The bacterial DUF1878 domain-containing protein poses a problem of mixed chemistry. Its largely helical binding site sets nonpolar side chains among acids, bases and amides, so a binder must cover greasy surface while giving the polar groups partners to replace the water they lose.

Target sequence: MSIELQEQIDKLRYHVKMLAESVDYREHPIPALVIQMDWDDSDLNRAHDVFEKYDEKLEAGEAVNWHEFEHKLREEFSIGYQTVKSIIIAFYANHQWTNVCREYAKAYECVEFHHITRGEGDL

Starting nanobody sequence: QVQLQESGGGLVQPGGSLRLSCAASGYTSGFPFMSWVRQAPGEGREWVSSIDVIFRLTYYADSVKGRFTIARDNVKNTLYLLMDSLKSDDTAVYYCARSNDGLSVDEVKYWGQGTQVTVSS

Structure prediction before any mutation:
Amino acid sequence: MSIELQEQIDKLRYHVKMLAESVDYREHPIPALVIQMDWDDSDLNRAHDVFEKYDEKLEAGEAVNWHEFEHKLREEFSIGYQTVKSIIIAFYANHQWTNVCREYAKAYECVEFHHITRGEGDL
Amino acid sequence: QVQLQESGGGLVQPGGSLRLSCAASGYTSGFPFMSWVRQAPGEGREWVSSIDVIFRLTYYADSVKGRFTIARDNVKNTLYLLMDSLKSDDTAVYYCARSNDGLSVDEVKYWGQGTQVTVSS
């Protein structure tokens, strides 16, 4: 990659960072997630696929192993438990996979999930 | 590649205050947790505080809650730890860390070189 092209990429990254910091993450949680996770469209689709699989299990009345769900996300994206919580918060705030988000949040109750489990507080 | 450089450590009396800074350079997307970790002499590394850049949530170890404040300046790409009511138990090397998970030392991807904080009379 040429020096000039790398400099233009660096400037674009800076502009994206500045825009991301100005976005209301409560109103636009998925753009915030995607940017900070450094995801492309394929990554976001893979996240949807994991949630969809577990939503299908819930709809079928199956008992869900939430450790398995968490482990799948951690492996898929090479992330830890706290970042899984951020993904849950983002999808729930975007009104996506809310049943999966709620049931996971119930299994791993924490302050970050009170807006999901108790209807209290902000993100 | 991310580079992290801490500053602001020093010698302070019990009850005193310090502000630590961590300047980051390089591409930091993909690592949404910014953390402070400390290591006292002869001890393992202890997680102190984290901030999540996605939702800007802050987290503190019980030992520092109410006394330390984590903050960031997104424009300068700088992380801060404001330490108040310092105790001798806070004596340690303080490291800045960047990771895709917070609240532990286990998945830290980038470490700074550390800054010494000494609390003694």

Every structure and outcome here is a model's prediction, untested by experiment. Residues are numbered sequentially along each chain, not by an antibody scheme. Each edit is made to the current lead, the best nanobody so far.

## Trial 1: R56N

If R56N is tested, it should come out level with the current lead. In CDR2, R56 forms a salt bridge and a hydrogen bond with target E21 and rests against target Y25. Asparagine only grazes Y25. The contacts do not explain why that loss costs so little. The lead keeps R56.

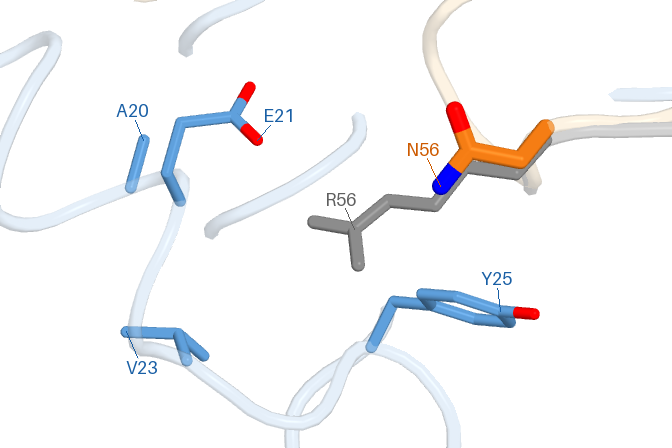
R56N near target E21 and Y25, with the old side chain in gray, the new one in orange and target residues in blue. Throughout, dashed lines are the polar contacts of just the one model drawn; only those that persist from model to model count as bonds in the text.

## Trial 2: G30Y

G30Y likely makes the nanobody a looser binder than the current lead. G30 in CDR1 forms a backbone-to-backbone hydrogen bond with target Q36. The variant cannot be placed reliably, but such a close approach may leave no room for a ring. Glycine stays.

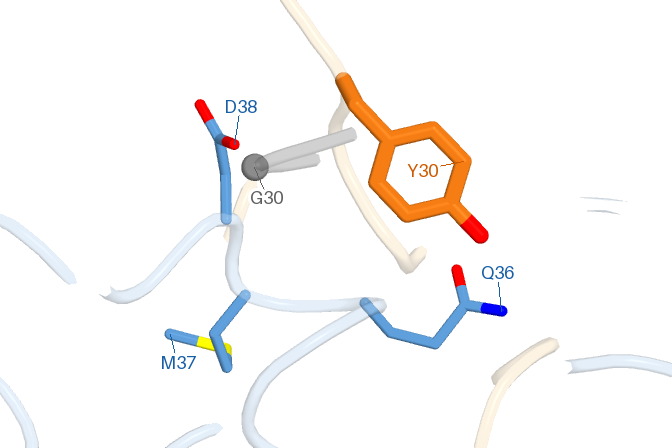
G30Y, overlaid on the earlier design's pose, beside target Q36, M37 and D38.

## Trial 3: Y27N/Y59K

Next to the current lead, Y27N/Y59K is predicted to bind worse. Y27 in CDR1 lies against target R13 and hydrogen-bonds to target D38, while Y59 in CDR2 hydrogen-bonds to target E112. Lysine could in principle pair with that acid, but the variant's geometry is uncertain, and neither edit can be blamed alone. Both are dropped.

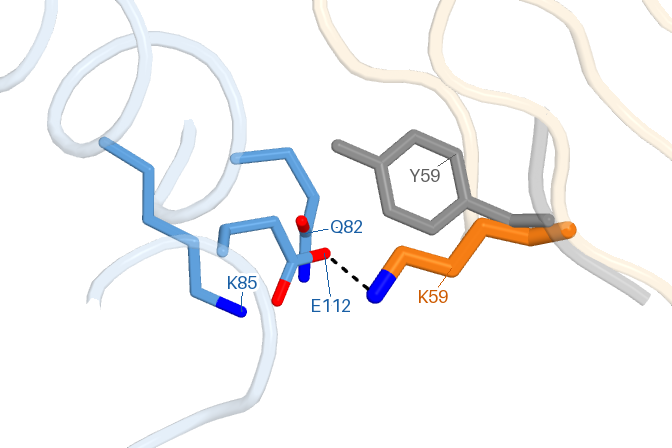
Y59K with target Q82, K85 and E112.

## Trial 4: Y27W/I54W

For Y27W/I54W, the predicted verdict is an impaired binder. Besides replacing Y27, it enlarges I54 of CDR2, which nestles among target L33, Q36 and M37. Tryptophan may be too bulky at either position, though no dependable structure shows which. The lead is unchanged.

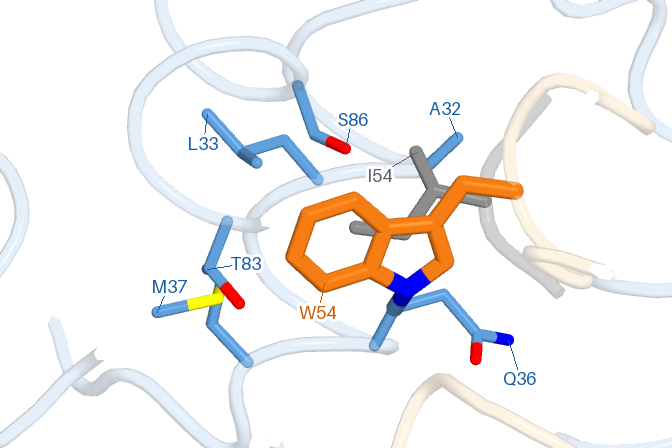
I54W among target A32, L33, Q36 and M37.

## Trial 5: N100S

If N100S is tested, it should fall behind the current lead. N100 in CDR3 hydrogen-bonds to the backbone of target S78 and uses its own backbone to bond with target T83. Serine is shorter, but its placement is unresolved, leaving the cause unclear. The edit is set aside.

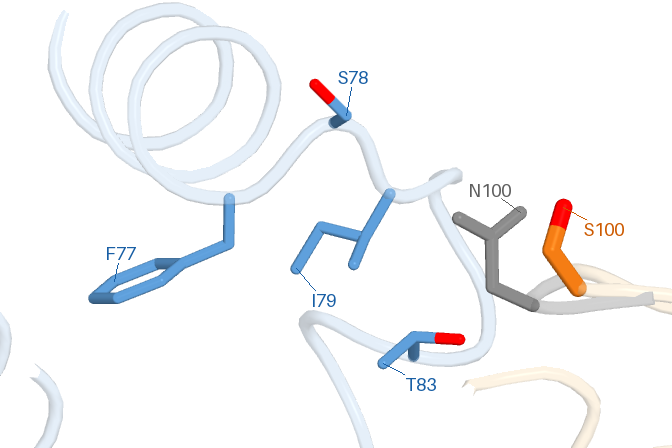
N100S beside target F77, S78, I79 and T83.

## Trial 6: I54F

I54F likely loosens binding relative to the current lead. Phenylalanine is nonpolar like isoleucine, yet the variant finds no convincing fit. This suggests that shape matters at target L33, Q36 and M37, where a compact branched chain may sit better than a broad ring. I54 remains.

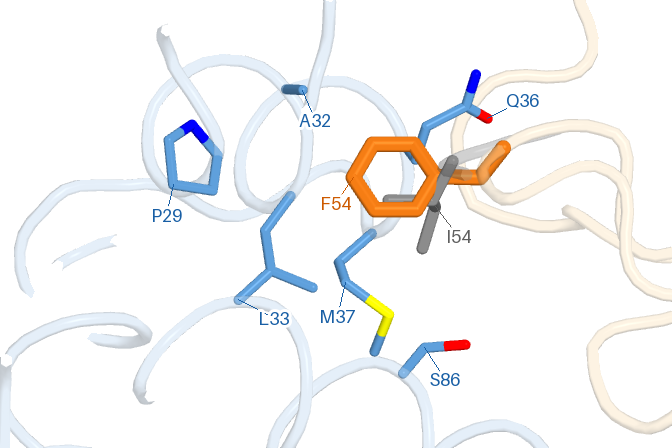
I54F with target L33, Q36, M37 and S86.

## Trial 7: G102T

Compared with the current lead, G102T is expected to bind worse. G102 in CDR3 only brushes target Q82, and threonine's contacts cannot be assigned with confidence. Glycine may permit a loop shape that a branched residue resists, and it is retained.

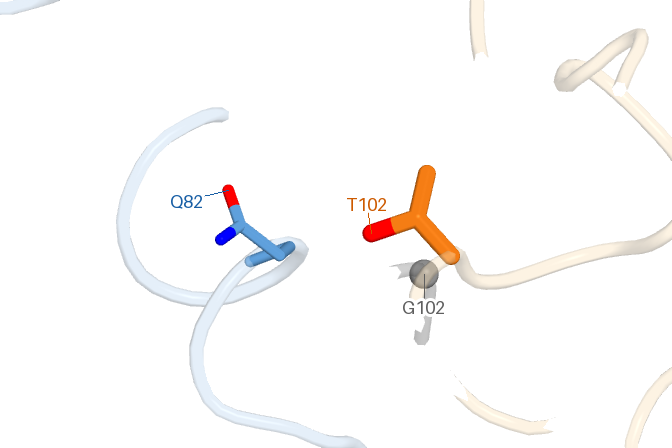
G102T next to target Q82.

## Trial 8: V53L/N100R

The computed verdict on V53L/N100R is an improved binder. In CDR2, L53 leans on target Q36 as valine does. In CDR3, R100 keeps the backbone hydrogen bond to target T83 but gives up the bond to target S78, which therefore seems dispensable here. These contacts do not explain the gain, and neither edit can take sole credit. Both enter the current lead.

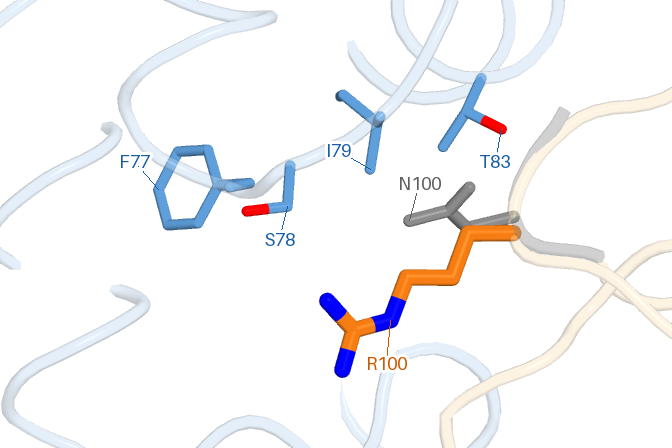
N100R beside target F77, S78, I79 and T83.

## Trial 9: S29Y

If S29Y is tested, it should come out ahead of the current lead. S29 in CDR1 hydrogen-bonds to the backbone of target I35 and touches target D38. Tyrosine trades that bond for packing across target I35, Q36 and D38, and the broader coverage plausibly outweighs the loss. Elsewhere, binder F55 gains contact with target L123, and the backbone of binder V75 bonds to target K17. S29Y is carried forward.

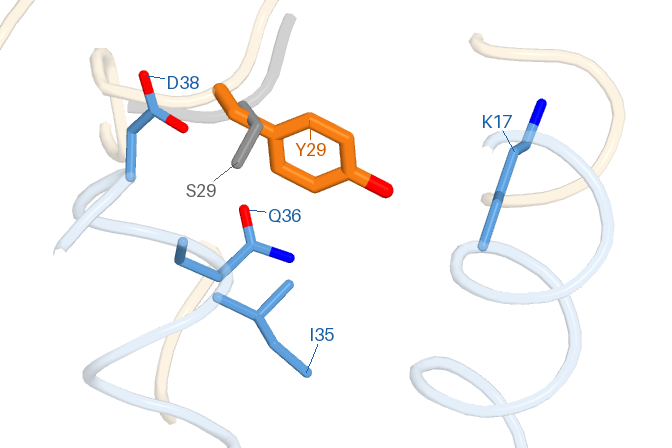
S29Y with target K17, I35, Q36 and D38.

## Trial 10: Y59R

Y59R likely gives a looser binder than the current lead. Tyrosine both hydrogen-bonds to target E112 and lies against it, whereas arginine offers a salt bridge. Target K17 also switches its hydrogen bond from binder V75 to binder N77. Charged groups are costly to pull from water, so the new pair may not repay the lost packing. Y59 stays.

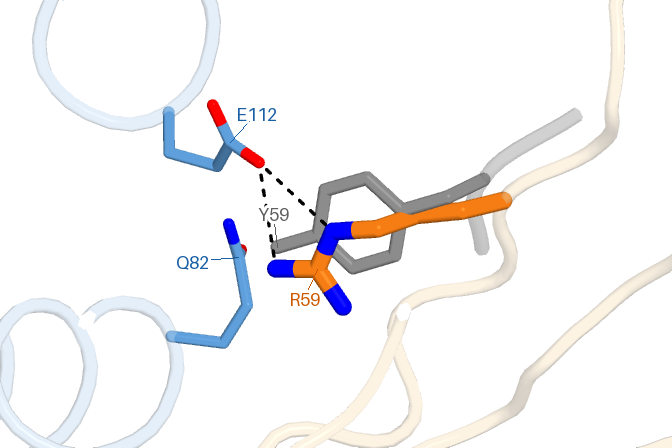
Y59R near target Q82 and E112.

## Trial 11: Y29H

Next to the current lead, Y29H binds worse in the model. Histidine still meets target D38 but loses target I35 and Q36, and binder N74 no longer rests on target E21. The smaller, more polar ring apparently covers too little of this patch. Y29 is kept.

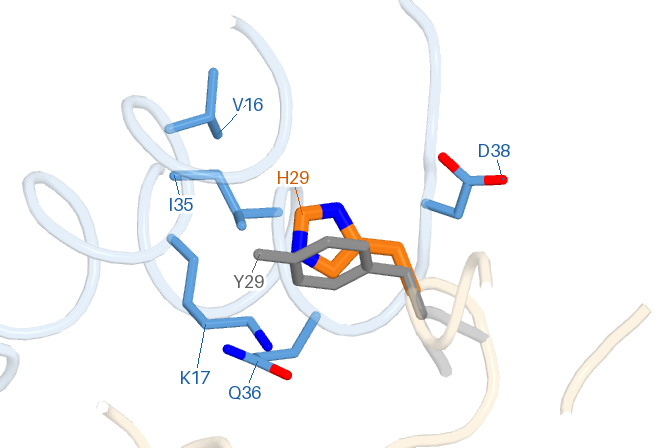
Y29H with target I35, Q36 and D38.

## Trial 12: Y59N

For Y59N, the modelled verdict is impaired binding. Asparagine can form hydrogen bonds, but here it scarcely reaches target Q82 and E112. Together with Y59R, this suggests that the position needs both reach and packing surface. The lead retains tyrosine, which supplies both.

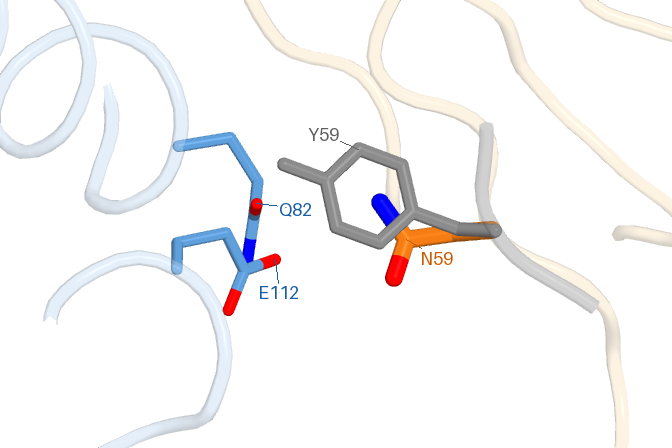
Y59N near target Q82 and E112.

## Trial 13: L57F

If tested, L57F should finish ahead of the current lead. L57 in CDR2 makes only glancing contact with target E112 and L123. Phenylalanine settles against target I89 and E112, probably covering nonpolar surface that leucine leaves open. Even a glutamate offers such surface along its carbon stem. L57F joins the lead.

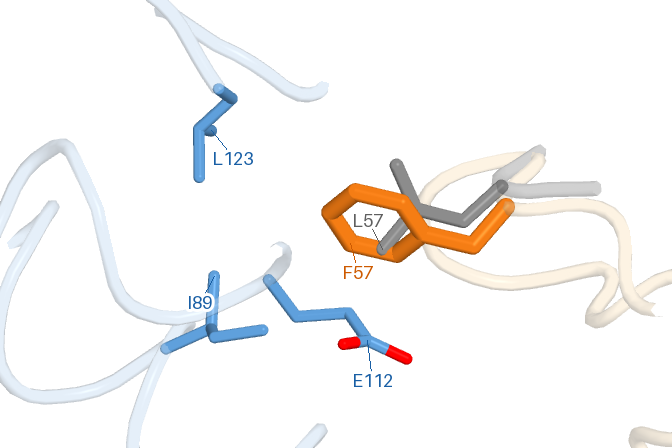
L57F among target I89, E112 and L123.

## Trial 14: L53Y/D101L

L53Y/D101L likely makes a far looser binder than the current lead. D101 in CDR3 hydrogen-bonds to the backbone of target G80, Q82 and T83 and to the T83 side chain. Leucine's side chain can make none of these bonds, a plausible cause. However, tyrosine at binder position 53 might also crowd target Q36, and the variant has no trustworthy structure. Neither edit is kept.

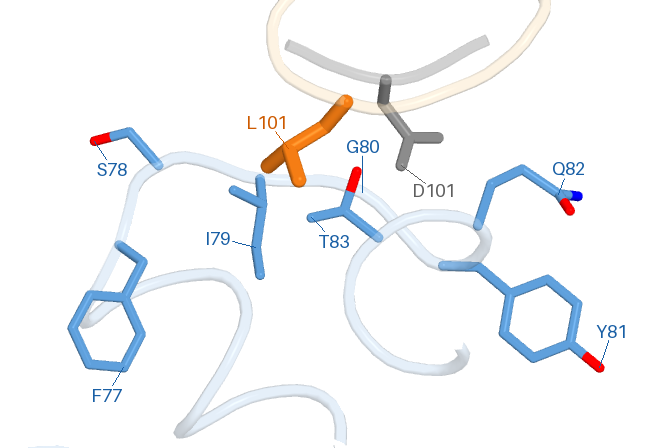
D101L, overlaid on the earlier design's pose, beside target G80, Y81, Q82 and T83.

## Trial 15: Y27F

Against the current lead, Y27F is predicted to bind worse. The ring still lies on target R13, but both the hydrogen bond and the packing with target D38 disappear. Because only a hydroxyl is removed, the comparison points to that group as useful in its own right. Y27 stays.

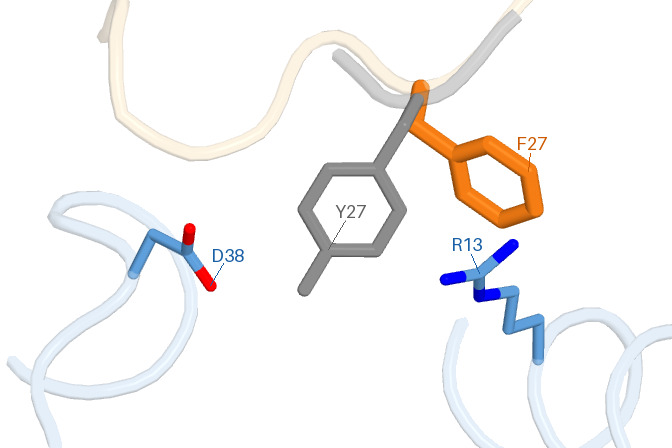
Y27F with target R13 and D38.

## Trial 16: L103Y

The predicted verdict on L103Y is an impaired binder. Leucine and tyrosine at this CDR3 position both rest against target Q82. The larger side chain gains no new partner, though the contacts do not reveal why it does worse. L103 remains.

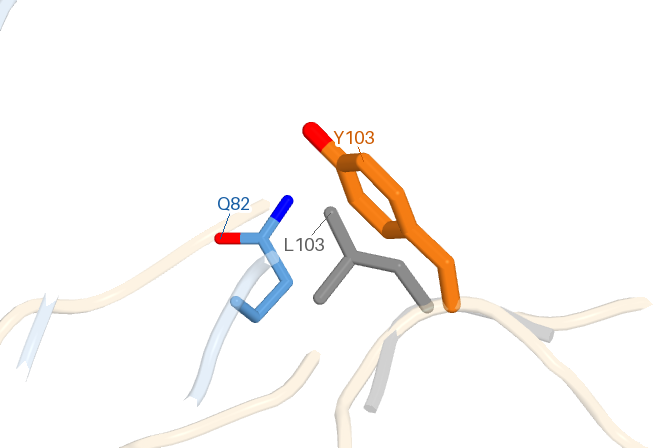
L103Y next to target Q82.

## Trial 17: L103I

If L103I is tested, it should trail the current lead. Contact with target Q82 persists, while binder N74 in the framework loses its hydrogen bond to target E21. Since both a ring and an isomer fall short, leucine's particular shape may suit this spot. The edit is dropped.

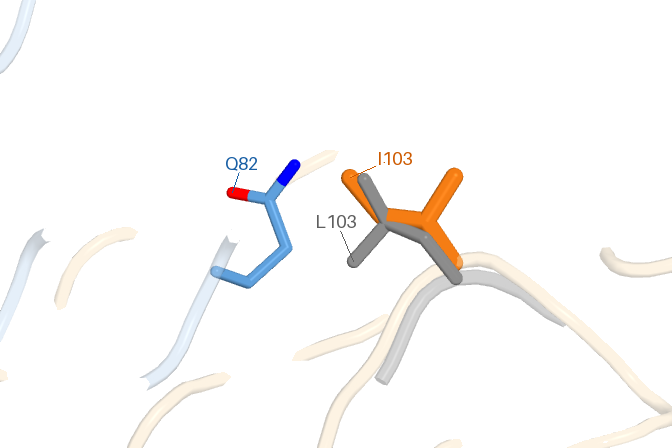
L103I next to target Q82.

## What the target asks of a binder

The best design carries S29Y/V53L/L57F/N100R. It is predicted to bind far better than the start, with moderate confidence in the modelled interface.

Final sequence: QVQLQESGGGLVQPGGSLRLSCAASGYTYGFPFMSWVRQAPGEGREWVSSIDLIFRFTYYADSVKGRFTIARDNVKNTLYLLMDSLKSDDTAVYYCARSRDGLSVDEVKYWGQGTQVTVSS

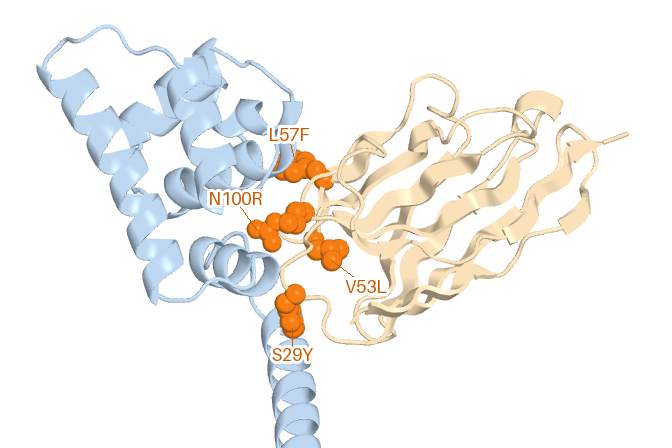
The whole final complex, with the target in pale blue, the binder in pale orange and side chains that differ from the start as orange spheres.

In CDR1, the predictions favor tyrosine at 27 for its hydroxyl's bond to target D38, tyrosine at 29 to span target I35, Q36 and D38, and glycine at 30 where the backbones meet. In CDR2, they favor compact isoleucine at 54, phenylalanine at 57 against target I89, and tyrosine at 59 against target E112. Binder F55 also covers a broad, mostly nonpolar patch, though no trial varies it.

In CDR3, the preferred design has aspartate at 101 bonding to the target backbone, glycine at 102 and leucine at 103. Support for binder D101, L53 and R100 rests on contacts and paired edits, so their separate contributions are uncertain.

The predictions argue against rings at binder positions 30, 54 and 103, serine at 100, and replacing the tyrosines at 27, 29 and 59. Charge pairing is a poor guide here, since removing the salt bridge at binder position 56 changes little and adding one at 59 accompanies a decline. Added bulk appears most useful where it reaches uncovered target surface and leaves the main polar contacts in place.